# Reading a minibinder interface on an isochorismatase-like protein

A loop proline, flanked by an aspartate and an isoleucine, was the landmark of this site on an isochorismatase-like domain-containing protein from Pseudomonadota. An 84-residue helical minibinder was modelled against it. Every structure and binding outcome here was computed, and nothing was measured.

Target sequence: MSTFALVPKQTALLVMHYQTDIMALFPSVAPALLSNTRALCDAARAKGVSVYFAKFHFSPGYPEVSPLNKNGQGVKQLGLFVEDRISPELGRQPDESIIIAHRASVFYGTDLQVRLSAKGIDTLIMVGVASTGVMLSSIAHASDADYRLFTVKDCCYDPDPIVHEHLFATAFESRTTVLSLADALSLLE

Starting binder: MREIVEEHIEFWRRMLRRAGSEEAEIFAAIIEEAYRAYRRNPKITPRLMLKVLLEQYRIIARHPEAGDPEESLRKAEEIEEVLR

A model of the two together, with the target as the first chain:
Amino acid sequence: MSTFALVPKQTALLVMHYQTDIMALFPSVAPALLSNTRALCDAARAKGVSVYFAKFHFSPGYPEVSPLNKNGQGVKQLGLFVEDRISPELGRQPDESIIIAHRASVFYGTDLQVRLSAKGIDTLIMVGVASTGVMLSSIAHASDADYRLFTVKDCCYDPDPIVHEHLFATAFESRTTVLSLADALSLLE
Amino acid sequence: MREIVEEHIEFWRRMLRRAGSEEAEIFAAIIEEAYRAYRRNPKITPRLMLKVLLEQYRIIARHPEAGDPEESLRKAEEIEEVLR
Repeated sequence: MSTFALVPKQTALLVMHYQTDIMALFPSVAPALLSNTRALCDAARAKGVSVYFAKFHFSPGYPEVSPLNKNGQGVKQLGLFVEDRISPELGRQPDESIIIAHRASVFYGTDLQVRLSAKGIDTLIMVGVASTGVMLSSIAHASDADYRLFTVKDCCYDPDPIVHEHLFATAFESRTTVLSLADALSLLE
Repeated sequence: MREIVEEHIEFWRRMLRRAGSEEAEIFAAIIEEAYRAYRRNPKITPRLMLKVLLEQYRIIARHPEAGDPEESLRKAEEIEEVLR
């Protein structure tokens, strides 16, 4: 675990893609994921850590999807993320911003980095679904942007369990401090 | 659709047992947990369970140590037909 205490005013929790369309695809795991992530959100709120939600979203007719983007074409074929909303189990407060993204990264084409900079945020706690999607793309950006990074594995999920474990053991471990939920809650005490 | 779910669960069990790998054990745990949830929770309909199995066939097709890619993609196509 980190040897320094968090500075709550310089820390943000990024809660990415806990959306009803995504949770409906994983009904056996969604309750535990949402329960774990709600506990993390509540701890961050109590500590005074800013909480941001990320929503993967597309307009009707998918004008934001490029024919060159394989993932976007798949989303369009499935008809996802048009009339979707963040899962209410997470207890989002009215002052907790929703970052609307049209790509996997929470940063690409959004105002998140401007908002974080304006608040002097230098430390991110990141959770999201899926590990190969929003987590992978957003961690790569955040690492290159010089944020101190924590991830909370017990709040993350990927339908491919082998790649999920490898990402946390390698690429995410090399760029972030990987925490259990218990360790993350301890960090936020 | 309940009988179709059961047929696919039995196919998953046979495929994963034949592979016998550490990777197959990981997928076996996932499939059995999903099946237990399906049996306990009436909100998990047979149609939803078939969608879960479809996704898992597509995933395991990328992991030949856990399951047979051609069989898995063929089984995914069977479910796609049922869900049409």

That proline, target Pro161, lay against Ile26, Phe27 and Ile30 of the binder's helix 2. Each variant was made from the running best, which at first was the starting binder.

## Around the target's Pro161 loop

F27S replaced the binder's Phe27, whose ring rested on target Pro161 and Ile162. The binder bearing it was predicted to underperform the running best by a wide margin. No reliable bound arrangement emerged, probably because a small, polar serine could not cover that nonpolar surface.

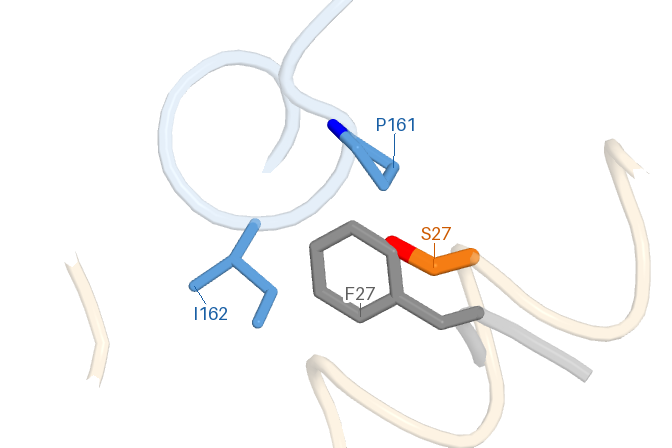
F27S laid onto the earlier design's pose, with the old side chain gray, the new one orange, and target Pro161 and Ile162 blue. Dashes in these pictures mark polar contacts in a single prediction; the text counts only contacts that most of the models share.

V52R+Q56Y altered binder helix 3, where Val52 grazed target Leu25 and Gln56 hydrogen-bonded to the backbone of target Pro159. In predicted binding, this variant was impaired. Its placement was uncertain. A charge beside leucine or the loss of the hydrogen bond might have hurt, but the two effects could not be separated.

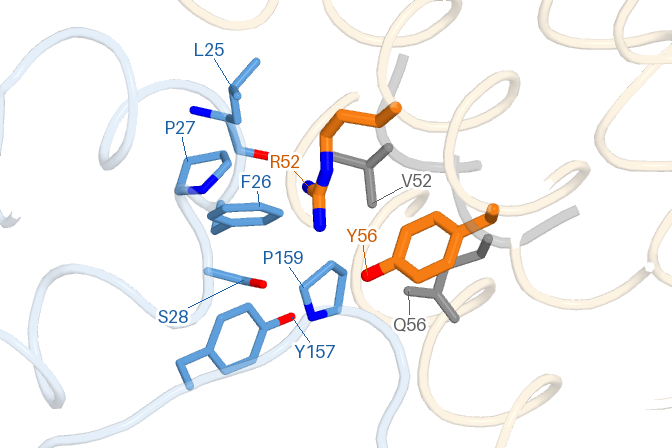
V52R+Q56Y, with target residues including Leu25, Pro27 and Pro159.

I59Y changed a helix 3 isoleucine that lay against target Pro159 and Asp160. Built from the running best, it was computed to be much the weaker binder. The model gave no dependable complex, and the likeliest reading was that tyrosine was too bulky so close to the loop.

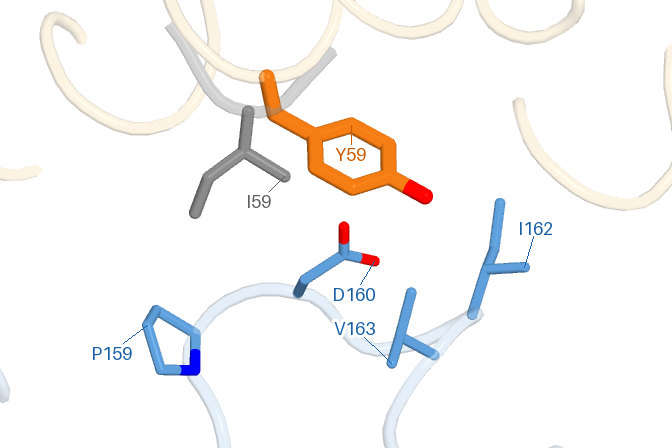
I59Y overlaid on the earlier pose, beside target Pro159, Asp160, Ile162 and Val163.

F27I+H63I replaced both the binder's ring on target Pro161 and Ile162 and its loop residue His63, which hydrogen-bonded to target Asp160 and leaned on Asp160 and Ile162. In this model, the pair appeared to leave the binder far worse at binding. No trustworthy contacts could be read, and either substitution could have been responsible.

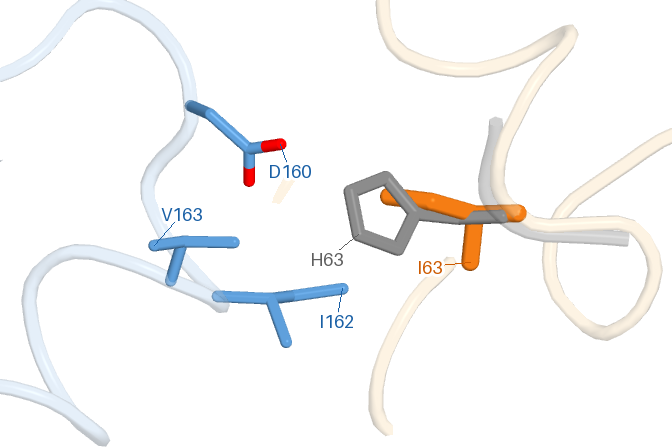
H63I from the paired variant, laid onto the earlier pose near target Asp160, Ile162 and Val163.

Q56I exchanged the binder glutamine that reached the backbone of target Pro159. Carrying it, the binder was expected to bind worse than the running best. The docking was unresolved. Isoleucine's side chain could not form the hydrogen bond, and its branched shape may have offered little in return.

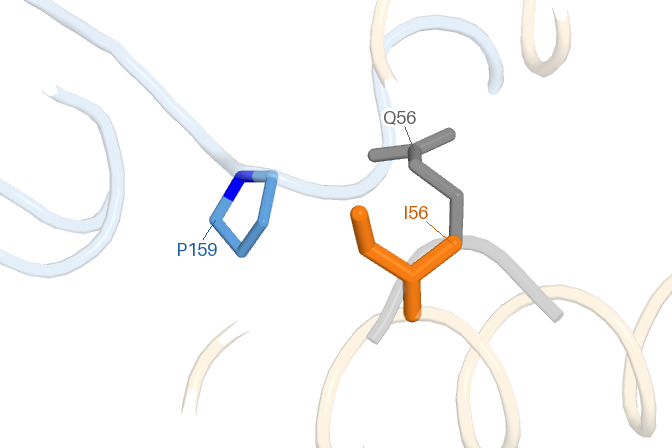
Q56I next to target Pro159.

H63I alone replaced the binder histidine that engaged target Asp160 and Ile162. This variant was a far worse predicted binder than the running best. It found no convincing position on the target, suggesting that hydrophobic bulk could not stand in for a polar partner to the aspartate.

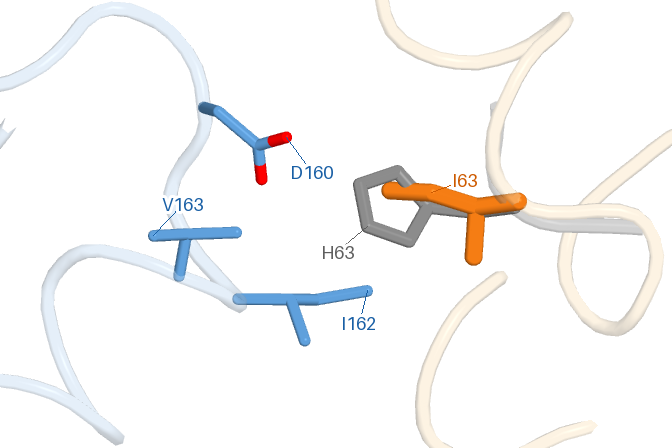
H63I superimposed on the earlier pose, with target Asp160, Ile162 and Val163.

L48F+H63Q changed the same histidine along with binder Leu48, a helix 3 residue that only brushed target Ala24. The binder bearing both fell far short of the running best in the prediction. Its bound geometry was unclear. Glutamine may have lacked histidine's fit despite being able to hydrogen-bond, although the added phenylalanine could also have been at fault.

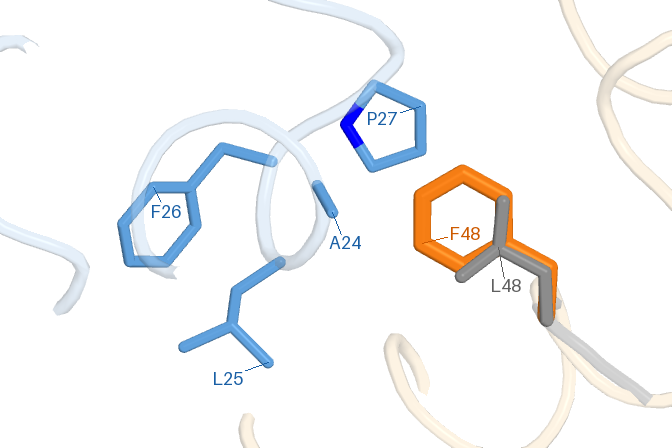
L48F laid onto the earlier pose, near target Ala24, Leu25, Phe26 and Pro27.

F27L put an aliphatic side chain in place of the binder's ring over target Pro161 and Ile162. Binding-wise, the variant was modelled as impaired, though less severely than F27S. It too lacked a reliable pose. The ordering suggested that hydrophobicity helped here, and that a broad aromatic face suited the proline best.

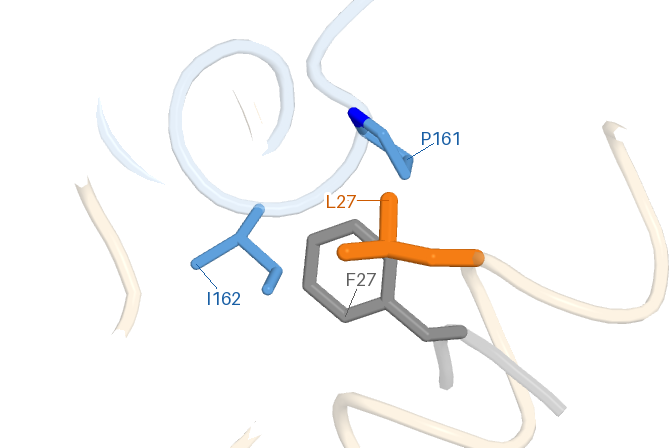
F27L beside target Pro161 and Ile162.

## The surface near target Phe26 and Ser28

E33D shortened Glu33 in binder helix 2, which had no lasting contact with the target. Built from the still unchanged starting design, this variant was predicted to be much the stronger binder, and it became the running best. Binder Asp33 only skimmed target Ser28, so the contacts did not explain a gain this large.

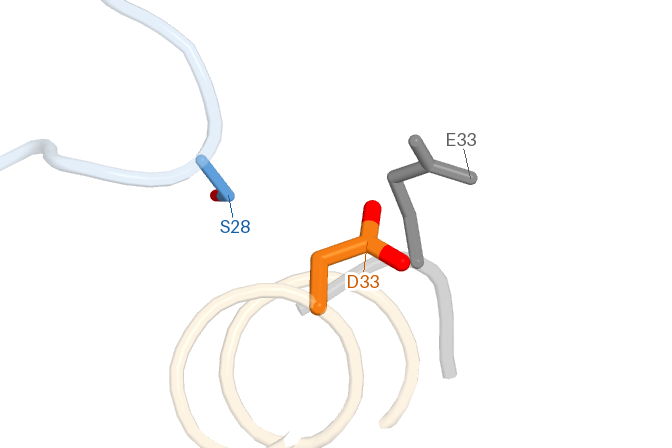
E33D near target Ser28.

E55L replaced another binder glutamate without a steady partner, this one in helix 3. In the model, it appeared to leave the binder better at binding, and it was carried forward with E33D. Binder Leu55 settled against target Phe26 and Pro159. Elsewhere, binder Leu54 met target Leu78, while binder Arg58 and Glu80 gained hydrogen bonds to target Gln77. Trading a charge for a hydrocarbon beside nonpolar residues plausibly let this whole face sit more snugly.

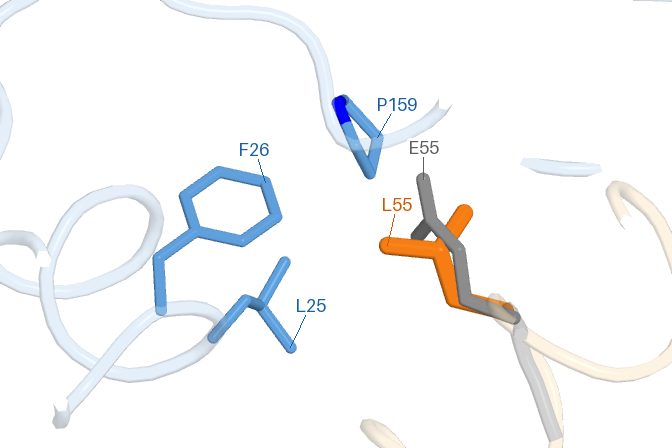
E55L among target Leu25, Phe26 and Pro159.

## The flanks at target Ile162 and Leu78

E23L+L83F changed binder Glu23, which lay on target Ile162 from helix 2, and binder Leu83, which made no consistent contact from helix 4. Carrying both, the binder was predicted to bind worse than the running best. Binder Leu23 still touched Ile162, and binder Phe83 and Lys51 met target Leu78, but the hydrogen bond from binder Glu80 to target Gln77 disappeared. The added packing may not have repaid that loss, though neither substitution could be blamed individually.

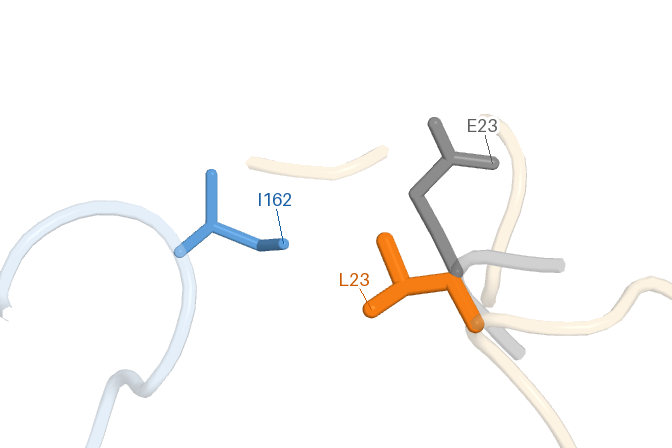
E23L against target Ile162.

L83A trimmed that same unengaged binder leucine. The variant was computed to be about as good a binder as the running best and was not kept. Binder Ala83 made no steady contact either, consistent with a position that contributed little. The hydrogen bond from binder Arg58 to target Gln77 dropped out at no evident cost.

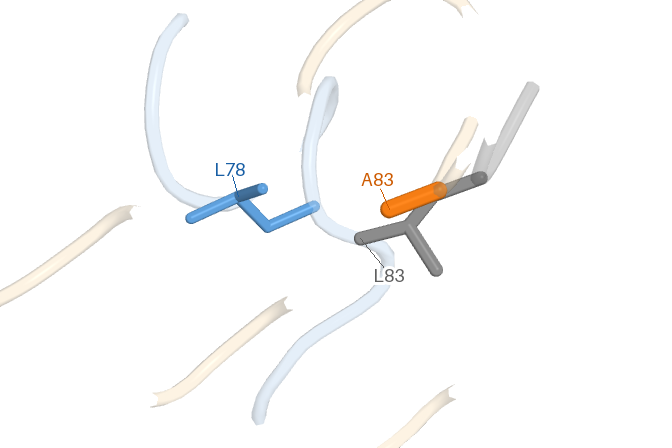
L83A with target Leu78.

## Beside target Pro159 and Pro161

I30V shortened a helix 2 side chain that rested on target Pro161. The binder bearing it outperformed the running best in the prediction and took its place. Binder Val30 kept the proline contact, and binder Gln56 regained its hydrogen bond to the target Pro159 backbone, which had lapsed along the way. The smaller residue perhaps allowed the loop to nestle closer.

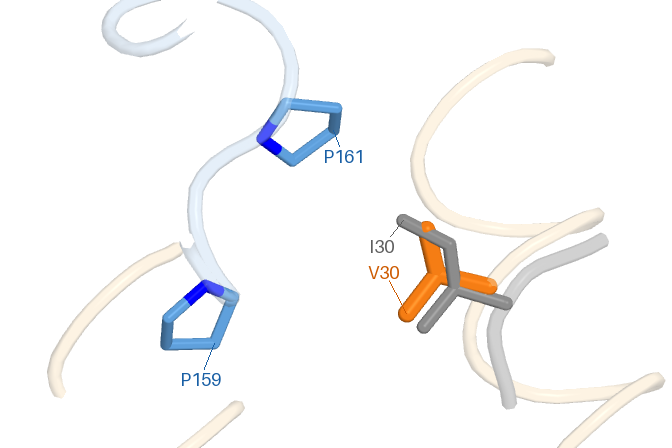
I30V beside target Pro159 and Pro161.

Q56Y, now on its own, replaced the binder glutamine making that backbone bond. Predicted binding was essentially unchanged, and the running best kept its glutamine. Binder Tyr56 leaned on target Pro159, while binder Val30 lost touch with target Pro161. Ring packing may have compensated for the hydrogen bond in a way isoleucine had not, although Q56I was tested in an earlier background.

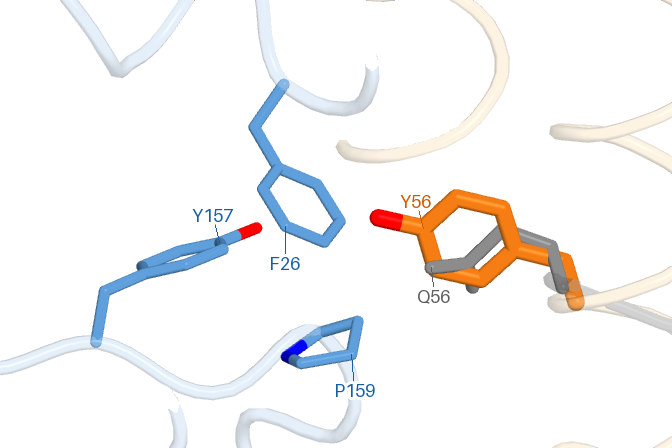
Q56Y with target Phe26, Tyr157 and Pro159.

## The helical patches at target Gln77 and Leu25

E80L replaced Glu80 of binder helix 4, which both hydrogen-bonded to and lay against target Gln77. Made from the running best, it was expected to be by far the weaker binder. No credible pose remained, presumably because leucine could not satisfy the glutamine's amide. The same glutamate-to-leucine swap had helped at binder position 55, where the neighbours were nonpolar.

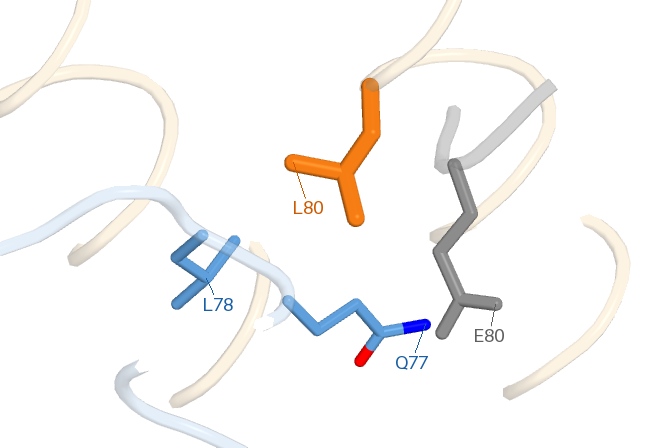
E80L overlaid on the earlier pose, near target Gln77 and Leu78.

V52I+L55I altered binder helix 3, where Val52 by now sat on target Leu25, and Leu55 on target Phe26 and Pro159. In this model, the pair appeared to leave the binder better at binding, and both were kept. Binder Ile52 reached target Leu25 and Pro27, while binder Ile55 switched to target Leu25 and Leu78. Together they may have filled this hydrophobic patch more fully, but neither was tested alone.

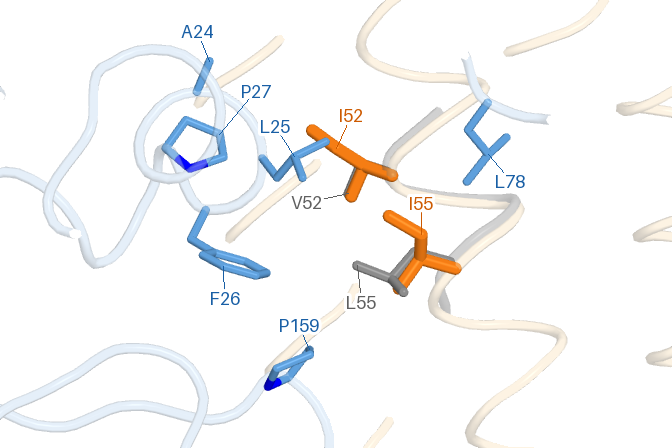
V52I+L55I among target residues including Leu25, Phe26, Pro27, Leu78 and Pro159.

## The interface as a whole

The best design overall carried I30V+E33D+V52I+E55I relative to the start and was predicted to bind far better, with a confidently modelled interface.

Final binder: MREIVEEHIEFWRRMLRRAGSEEAEIFAAVIEDAYRAYRRNPKITPRLMLKILLIQYRIIARHPEAGDPEESLRKAEEIEEVLR

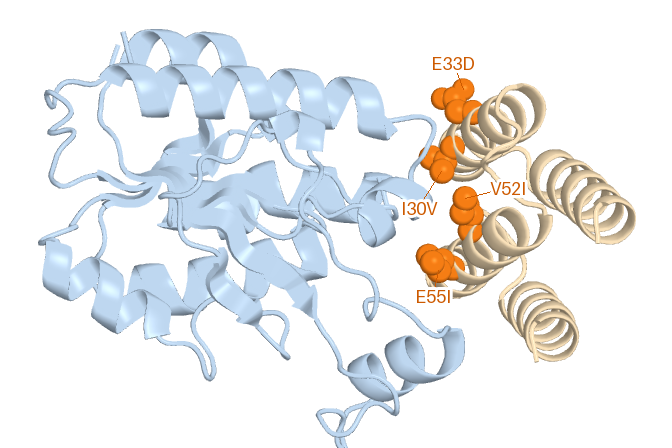
The final complex, with the target pale blue, the binder pale orange and side chains that differ from the start as orange spheres.

At the target's Pro161 loop, the predictions favored a binder with aromatic Phe27 and compact Val30 on the proline, Ile59 against Pro159 and Asp160, and His63 as a polar partner for Asp160. Binder position 56 accepted glutamine or tyrosine beside target Pro159. Around target Leu25, Pro27 and Leu78, they favored branched hydrophobic residues at binder positions 52 and 55, with binder Glu80 hydrogen-bonding to target Gln77 nearby. They also strongly preferred aspartate to glutamate at binder position 33, for no clear structural reason.

The changes to avoid, by the same predictions, were removing the ring at binder position 27, putting tyrosine at 59 or isoleucine at 56, and placing aliphatic side chains at 63 or 80, where the target offered a polar partner.